The target was a GyrI-like domain-containing protein from Azospirillum, possibly a single domain of a longer chain. Its binding site comprised a helical stretch from G27 to H40, the following loop through P45, and a neighboring patch around N137, P138 and R139. The binder was a 65-residue minibinder that faced this site with two helices. All structures and effects on binding described here were computed, and none was tested experimentally.

Target sequence: MPDVVLRDLPALRLTGFQHRGPYQQIGATFDRLMAWAGEHGLVGPQTRCFGVYYDNPRVVAPESLRAFAGLSLDSSAVPDGGAVTVDLPAGRHAVLTHKGPYAGLQATYLWFYDTWIPQSGEKPDPERPSYEEYLNNPRDLPPEEWLTHIAAPLR

Starting binder sequence: SEEDRQTYADLAERYETLDRGIQAVEARLARAPSEDDRYILRLLEGFREEKREAMEALVEEVRAR

Predicted structure:
Amino acid sequence: MPDVVLRDLPALRLTGFQHRGPYQQIGATFDRLMAWAGEHGLVGPQTRCFGVYYDNPRVVAPESLRAFAGLSLDSSAVPDGGAVTVDLPAGRHAVLTHKGPYAGLQATYLWFYDTWIPQSGEKPDPERPSYEEYLNNPRDLPPEEWLTHIAAPLR
Amino acid sequence: SEEDRQTYADLAERYETLDRGIQAVEARLARAPSEDDRYILRLLEGFREEKREAMEALVEEVRAR
């Protein structure tokens, strides 16, 4: 089970594309994001990549789920092509490191909310979304070595 | 099946989207060397190959039914 670290995380501004529908389909939105960013020369080794998940898939119908695929870019200008910005508020989070394939993330979230949260004395903050940062390039590593930070908002 | 056709169509669309991004990066690299553009190109080529592989696997699965 991953270690959980409590952090005050800074606000983030992300540039990218909204995703509506089953979260399993967000790969298409990330493909669009990466192609757009490549077209505009926006990606390098320092670029941070995020998925923001606004809804709980255990209670919201798949067709109504909201997410955002985005990059933390240095430029204040947003090139055209349909990309938008979103702001994530600063605040207290539980931070988890998930190592392994993305298919394993569901089990990590289930453990966190069903086991860790009840035993921790912490309370989730429903007014802020959870988000994931994808820390390494899946092209260069086998799936067992992929690292994802999960930032779960706490009150 | 209809689900198989839709899955293939979705993968093909993602492939074409990535291919357009690749072409743009390649055009830029042809005009000027850039390590960031080489990094982006490698990344996009990997994503495009994943879609090609997924499409090929789907065809083989359907043929085996």
């Amino acid at each position: 089970m991953p270690d959980v670290v409590l952090r005050d995380l800074p606000a983030l501004r992300l540039t990218g594309f909204q995703h509506r529908g089953p979260y399993q389909q967000i790969g298409a939105t990330f493909d669009r994001l990466m192609a757009w960013a490549g077209e505009h020369g926006l990606v390098g080794p320092q670029t941070r990549c995020f998925g923001v998940y606004y809804d709980n898939p255990r209670v919201v119908a798949p067709e109504s789920l909201r997410a955002f695929a985005g990059l933390s870019l240095d430029s204040s200008a947003v090139p055209d092509g349909g990309a938008v910005t979103v702001d994530l508020p600063a605040g207290r989070h539980a931070v988890l490191t998930h190592k392994g394939p993305y298919a394993g993330l569901q089990a990590t979230y289930l453990w966190f909310y069903d086991t860790w949260i009840p035993q921790s004395g912490e309370k989730p903050d429903p007014e802020r979304p959870s988000y994931e940062e994808y820390l390494n390039n899946p092209r260069d590593l086998p799936p067992e070595e992929w690292l994802t930070h999960i930032a779960a908002p706490l009150r | 099946s209809e689900e198989d056709r839709q899955t293939y169509a979705d993968l093909a669309e993602r492939y074409e989207t990535l291919d357009r991004g690749i072409q743009a990066v390649e055009a830029r690299l042809a005009r000027a060397p850039s390590e960031d553009d080489r990094y982006i190109l490698r990344l996009l080529e990997g994503f495009r190959e994943e879609k090609r592989e997924a499409m090929e696997a789907l065809v083989e699965e359907v043929r085996a039914r």

Each variant was compared with the parent sequence, meaning the best design up to that point. Changes always refer to binder residues.

The first variant combined L43M and E45D in helix 2, where L43 lay against target N137 and E45 grazed target R139. It ranked far lower than the parent sequence. No reliable binding pose emerged, so the cause was unclear, although a flexible methionine and a less helix-friendly aspartate may have unsettled this helix.

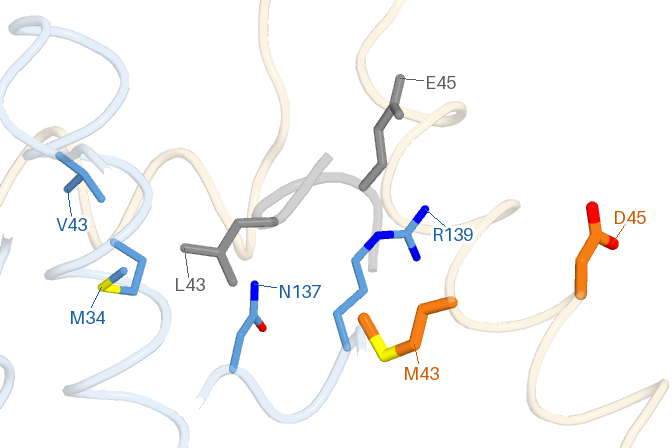
L43M and E45D are overlaid on the parent's pose near target M34, V43, N137 and R139, with old side chains gray, new ones orange and target residues blue. These views use one predicted model apiece and draw its polar contacts as dashes; the text counts only contacts that most of the models share.

The next variant carried A32S, D36N, R42E and L58F. In helix 2, D36 rested on target G44 and R42 formed a salt bridge with target D140; loop residue A32 and helix residue L58 had no lasting target contact. The set was predicted to be helpful and became the parent sequence. N36 hydrogen-bonded to the backbone of target V43, while binder Y39 lost contact with that valine. E42 gave up the salt bridge and only brushed target R139. A neutral amide, which can donate a hydrogen bond, may suit the target loop better than a carboxylate, but no single change could be credited.

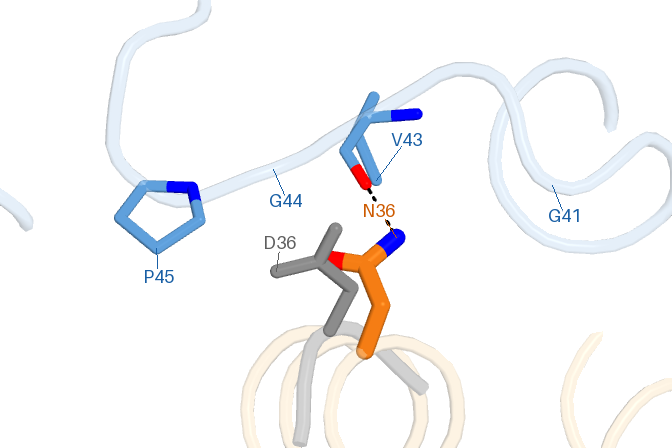
D36N is shown beside target G41, V43, G44 and P45.

R14K and L43W came next. R14, in helix 1, lay across target G27, A28 and D31 and formed a salt bridge with the aspartate, while L43 now touched target V43. The pair was expected to reduce affinity sharply. K14 kept only target A28, and W43 reached target M34 as well as V43. Lysine preserved the charge but not the salt bridge, suggesting that arginine's reach and flat guanidinium group mattered, though the bulky tryptophan could also have been responsible.

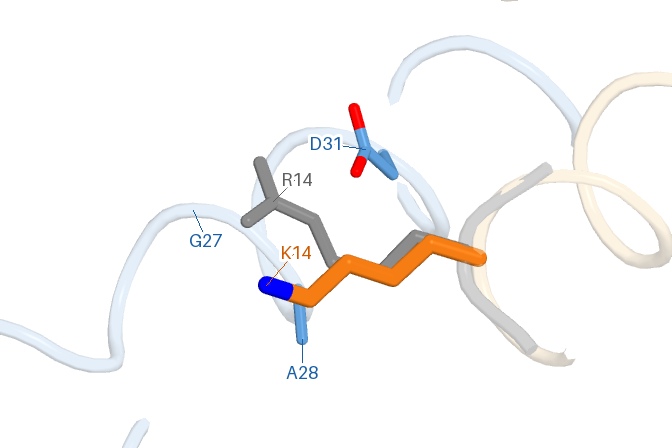
R14K is shown with target G27, A28 and D31.

Another variant paired I40A with F47Y in helix 2. I40 contacted target G38, G41 and V43, and F47 sat against target M34 and P138. These changes were predicted to stabilize the complex, and both entered the parent sequence. A40 touched only target V43, while Y47 kept the phenylalanine's partners. Binder R28 traded its hydrogen bonds to the backbone of target G38 and E39 for packing on target G41. Binder N36 likewise swapped its hydrogen bond for contact with target G44, and binder Y39 regained target V43. The small alanine may have let the helix settle differently against the loop, although its effect was not separated from the tyrosine's.

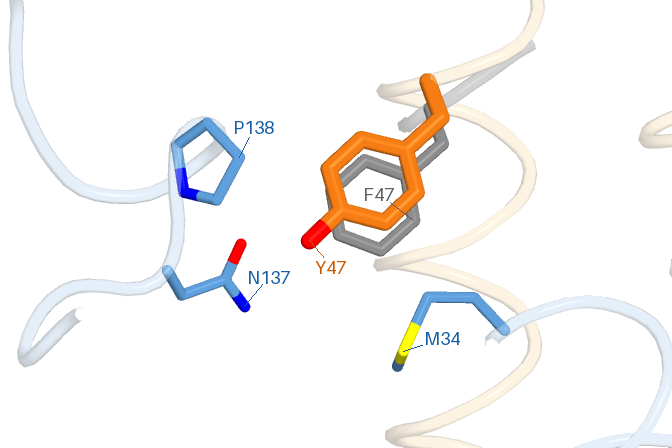
F47Y is shown with target M34, N137 and P138.

D10Q in helix 1 and P33D in the binder's loop replaced residues with no persistent target contact. They were predicted to be harmless, scoring about level with the parent sequence, which was retained. Neither new residue engaged the target, which probably explained the tolerance.

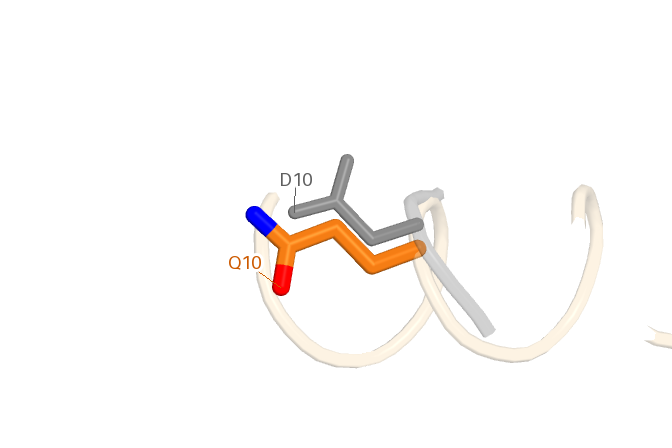
D10Q is shown with no target residue near enough to draw.

N36D, A40I and Y47F then restored starting residues, alongside K51M. N36 had rested on target G44, A40 on target V43 and Y47 on target M34 and P138, while K51 skimmed target D31. This variant scored far below the parent sequence. D36 made only faint contact with the loop, I40 added target G38, and F47 and M51 kept their predecessors' partners. Binder R28 left target G41 and resumed its backbone hydrogen bonds. Undoing earlier gains was a plausible cause, as was removing a positive charge near target D31.

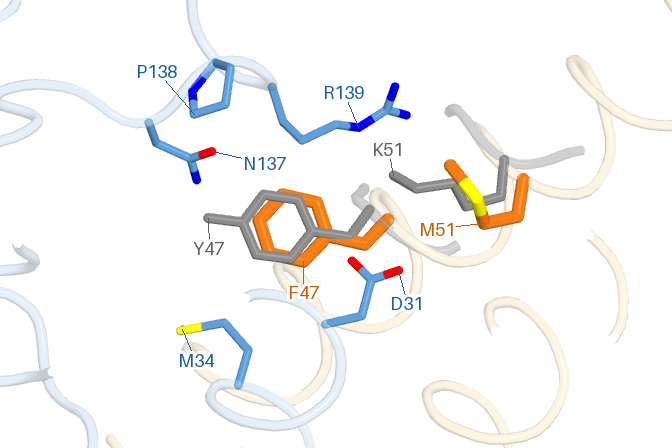
Y47F and K51M are shown among target D31, M34, N137, P138 and R139.

Y39F and A40M altered adjacent residues of helix 2: Y39 covered target V43, G44 and P45, and A40 touched that same valine. The combination was predicted to be very harmful. M40 extended to target M34 and G38, but F39 scarcely reached target V43, binder N36 lost target G44, and binder R28 again switched to backbone hydrogen bonds. The longer methionine may have pushed the helix off the loop, or the tyrosine hydroxyl may have helped seat the ring.

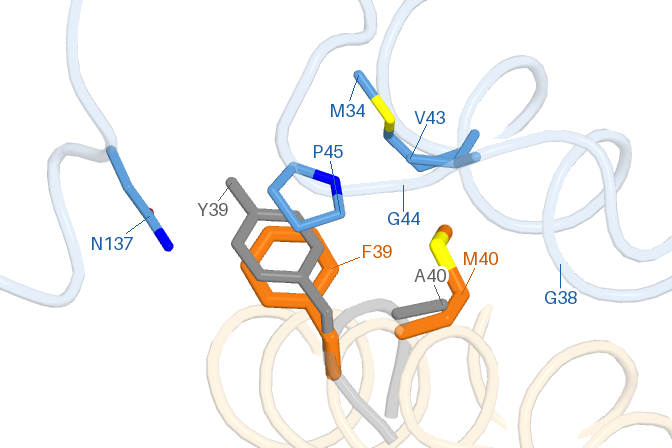
Y39F and A40M are shown with target M34, G38, V43, G44, P45 and N137.

R28K, N36G, D37N and Y39E all lay around the target loop. R28, in helix 1, contacted target E39 and G41, and D37 just reached the latter; N36 and Y39 covered target V43 through P45 between them. The variant was predicted to destabilize the complex severely, and its placement on the target was uncertain. Exchanging an aromatic ring for a charge probably suited this nonpolar loop poorly, and glycine may have loosened helix 2.

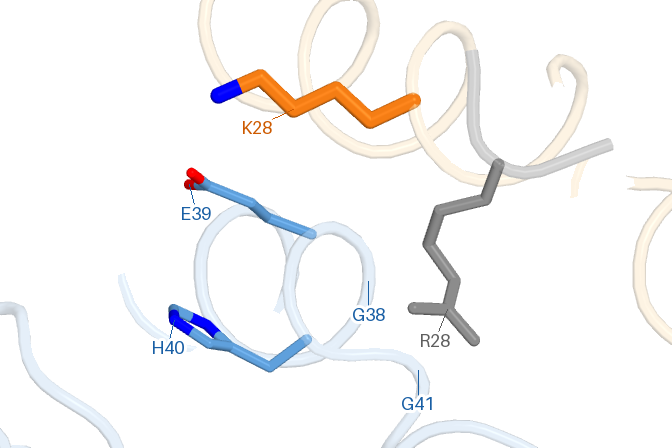
R28K is overlaid on the parent's pose near target G38, E39, H40 and G41.

A further variant contained R14K, A24L, Y47D and K51H. R14 by now also hydrogen-bonded to the backbone of target G27. A24, in helix 1, touched target E39, Y47 lay on target M34 and P138, and K51 was at the margin of target D31. It ranked much lower, with no dependable pose. Besides losing the arginine, it placed a carboxylate where a ring had covered hydrophobic side chains, and either could have been costly.

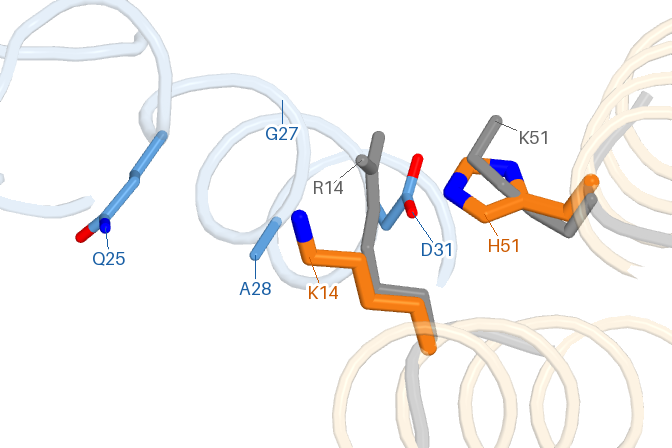
R14K and K51H are overlaid on the parent's pose near target Q25, G27, A28 and D31.

Q6E in helix 1 and E50Q in helix 2 affected positions without consistent target contact. The pair scored far below the parent sequence. Both new residues also stayed clear of the target, while binder R28 moved from target G41 to the backbone of target G38 and E39. The contacts did not explain so large a drop.

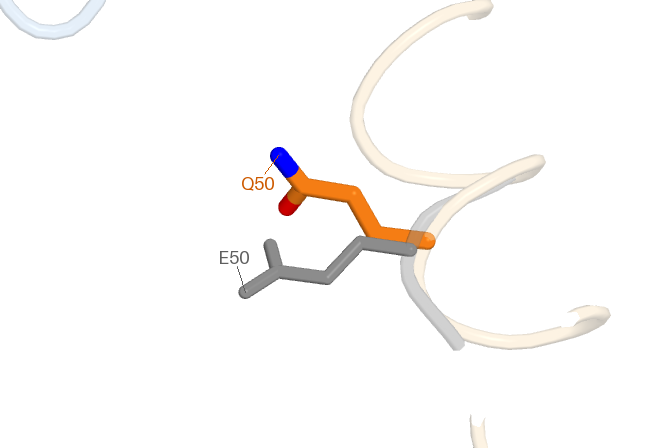
E50Q is shown without any target residue in drawing range.

R14I was then combined with A40V, L43W and E45D. R14 held target G27, A28 and D31, A40 touched target V43, L43 was back against target N137, and E45 had no stable partner. Affinity was expected to fall greatly. No trustworthy pose was found, but isoleucine cannot form a salt bridge, and the added bulk in helix 2 may have compounded that loss.

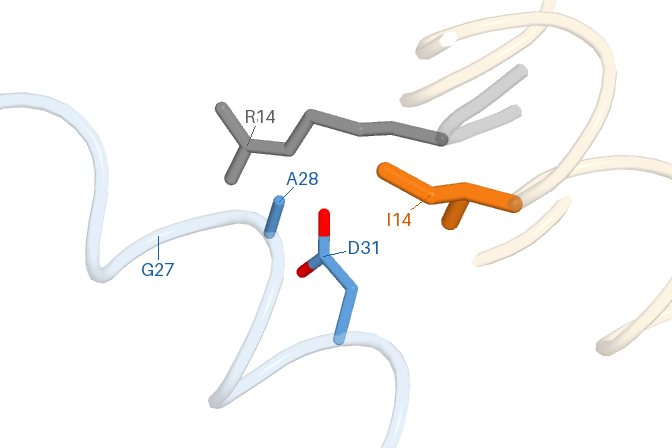
R14I is shown near target G27, A28 and D31.

R14I was also tried with E42W, replacing the partner of target D31 and a glutamate that only grazed target R139. This pairing was predicted to be strongly harmful. I14 still touched target A28 and D31 but made neither the salt bridge nor the hydrogen bond. W42 spread over target N137, R139 and D140, with a backbone hydrogen bond to R139. Elsewhere in the binder, L18 gained target A35, R28 lost target G41 and Y47 lost target P138. The added packing apparently did not compensate for what was lost.

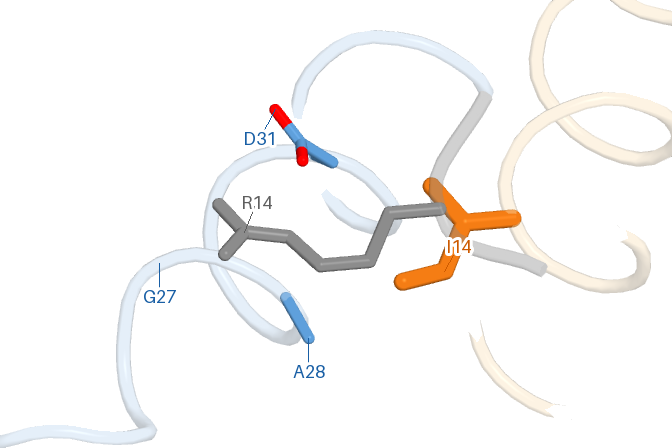
R14I is shown beside target G27, A28 and D31.

Q6E, N36D, A40V and K51M were applied together. Q6 lay outside the interface, N36 and A40 met target G44 and V43, respectively, and K51 brushed target D31. The result ranked far lower and could not be placed reliably. Its more negative charge may have been unfavorable near target D31 and E39, and a branched valine may have crowded the loop.

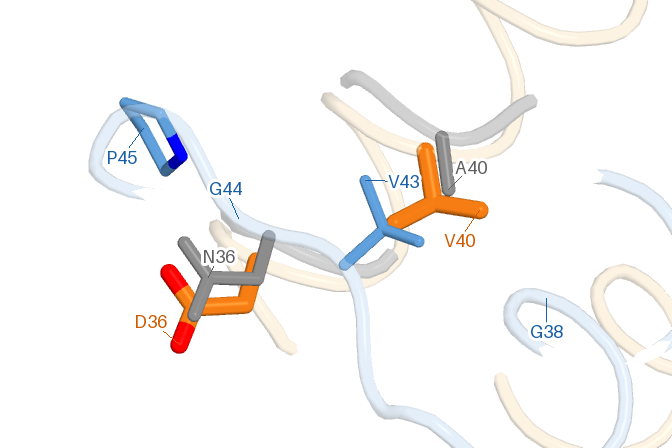
N36D and A40V are shown near target G38, V43, G44 and P45.

R14H and E42S again changed the arginine paired with target D31 and the glutamate near target R139. They were predicted to destabilize the complex markedly. H14 retained only target A28, S42 hydrogen-bonded to target N137, and binder R28 exchanged target G41 for its backbone hydrogen bonds. Short and largely uncharged, histidine probably could not stand in for arginine.

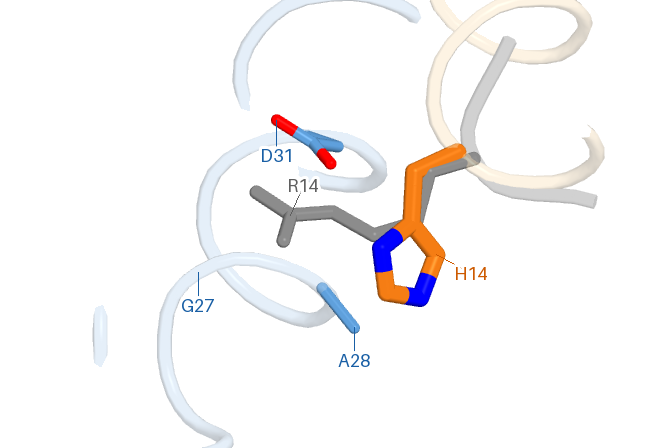
R14H is shown with target G27, A28 and D31.

In another variant, A24L, R28E, N36R and L44W replaced residues that contacted target E39 (A24 and R28), G41 (R28), G44 (N36) and M34 (L44). It scored far below the parent sequence and yielded no convincing pose. The new glutamate may have repelled target E39, and the enlarged side chains may have lacked room.

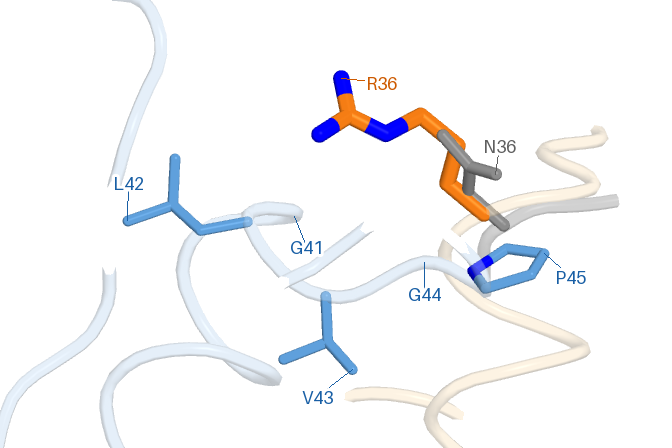
N36R is overlaid on the parent's pose near target G41, L42, V43, G44 and P45.

D10E and E16A, at helix 1 positions that did not engage the target, were joined by N36D and A40M, where the old residues met target G44 and V43. The set was expected to reduce affinity substantially. D36 kept target G44, M40 expanded onto target M34, A37 and G38, and binder R28 again left target G41 for backbone hydrogen bonds. As before, a larger residue at binder position 40 may have disturbed the fit despite touching more of the target.

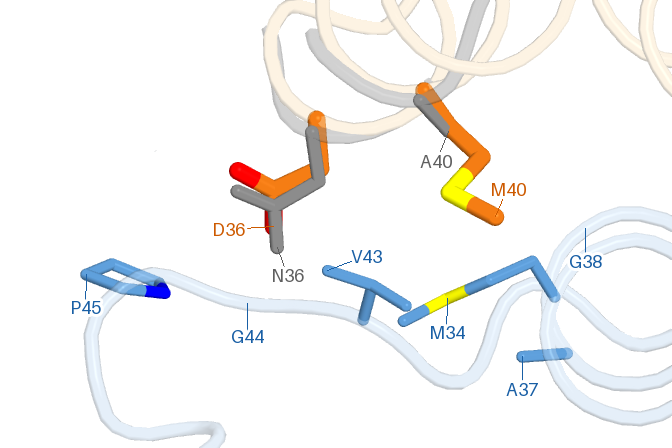
A40M and N36D are shown with target M34, A37, G38, V43, G44 and P45.

The best design overall carried A32S, D36N, I40A, R42E, F47Y and L58F. It ranked far higher than the starting binder, and its interface was predicted with confidence.

Final binder sequence: SEEDRQTYADLAERYETLDRGIQAVEARLARSPSENDRYALELLEGYREEKREAMEAFVEEVRAR

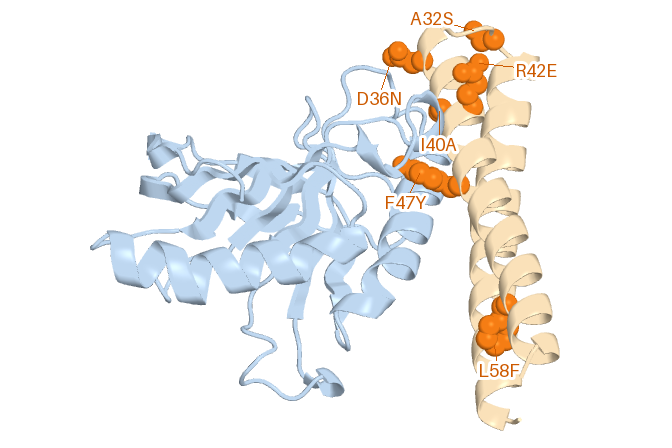
The final complex is shown with the target pale blue, the binder pale orange and the side chains that differ from the start as orange spheres.

For this target, the predictions favored arginine at binder position 14, bridging to target D31 and hydrogen-bonding to the backbone of target G27. Every variant with lysine, histidine or isoleucine there scored far lower, though each carried other changes. Along the same helix, binder L18, A24, V25 and R28 lay against target D31, G38, E39 and G41. On helix 2, the models favored a neutral N36, an aromatic Y39 and a small A40 against the target's V43–P45 loop. They also retained leucines at binder positions 43 and 44, against target N137 and M34, and an aromatic Y47 over target M34 and P138.

The predictions argued against bulk at binder positions 40, 43 and 44 and against acidic residues at 28, 36, 39 and 47, although these lessons all came from combined changes. Extra contacts alone were a poor guide: larger side chains and the backbone hydrogen bonds of binder R28 recurred in variants predicted to bind much more weakly.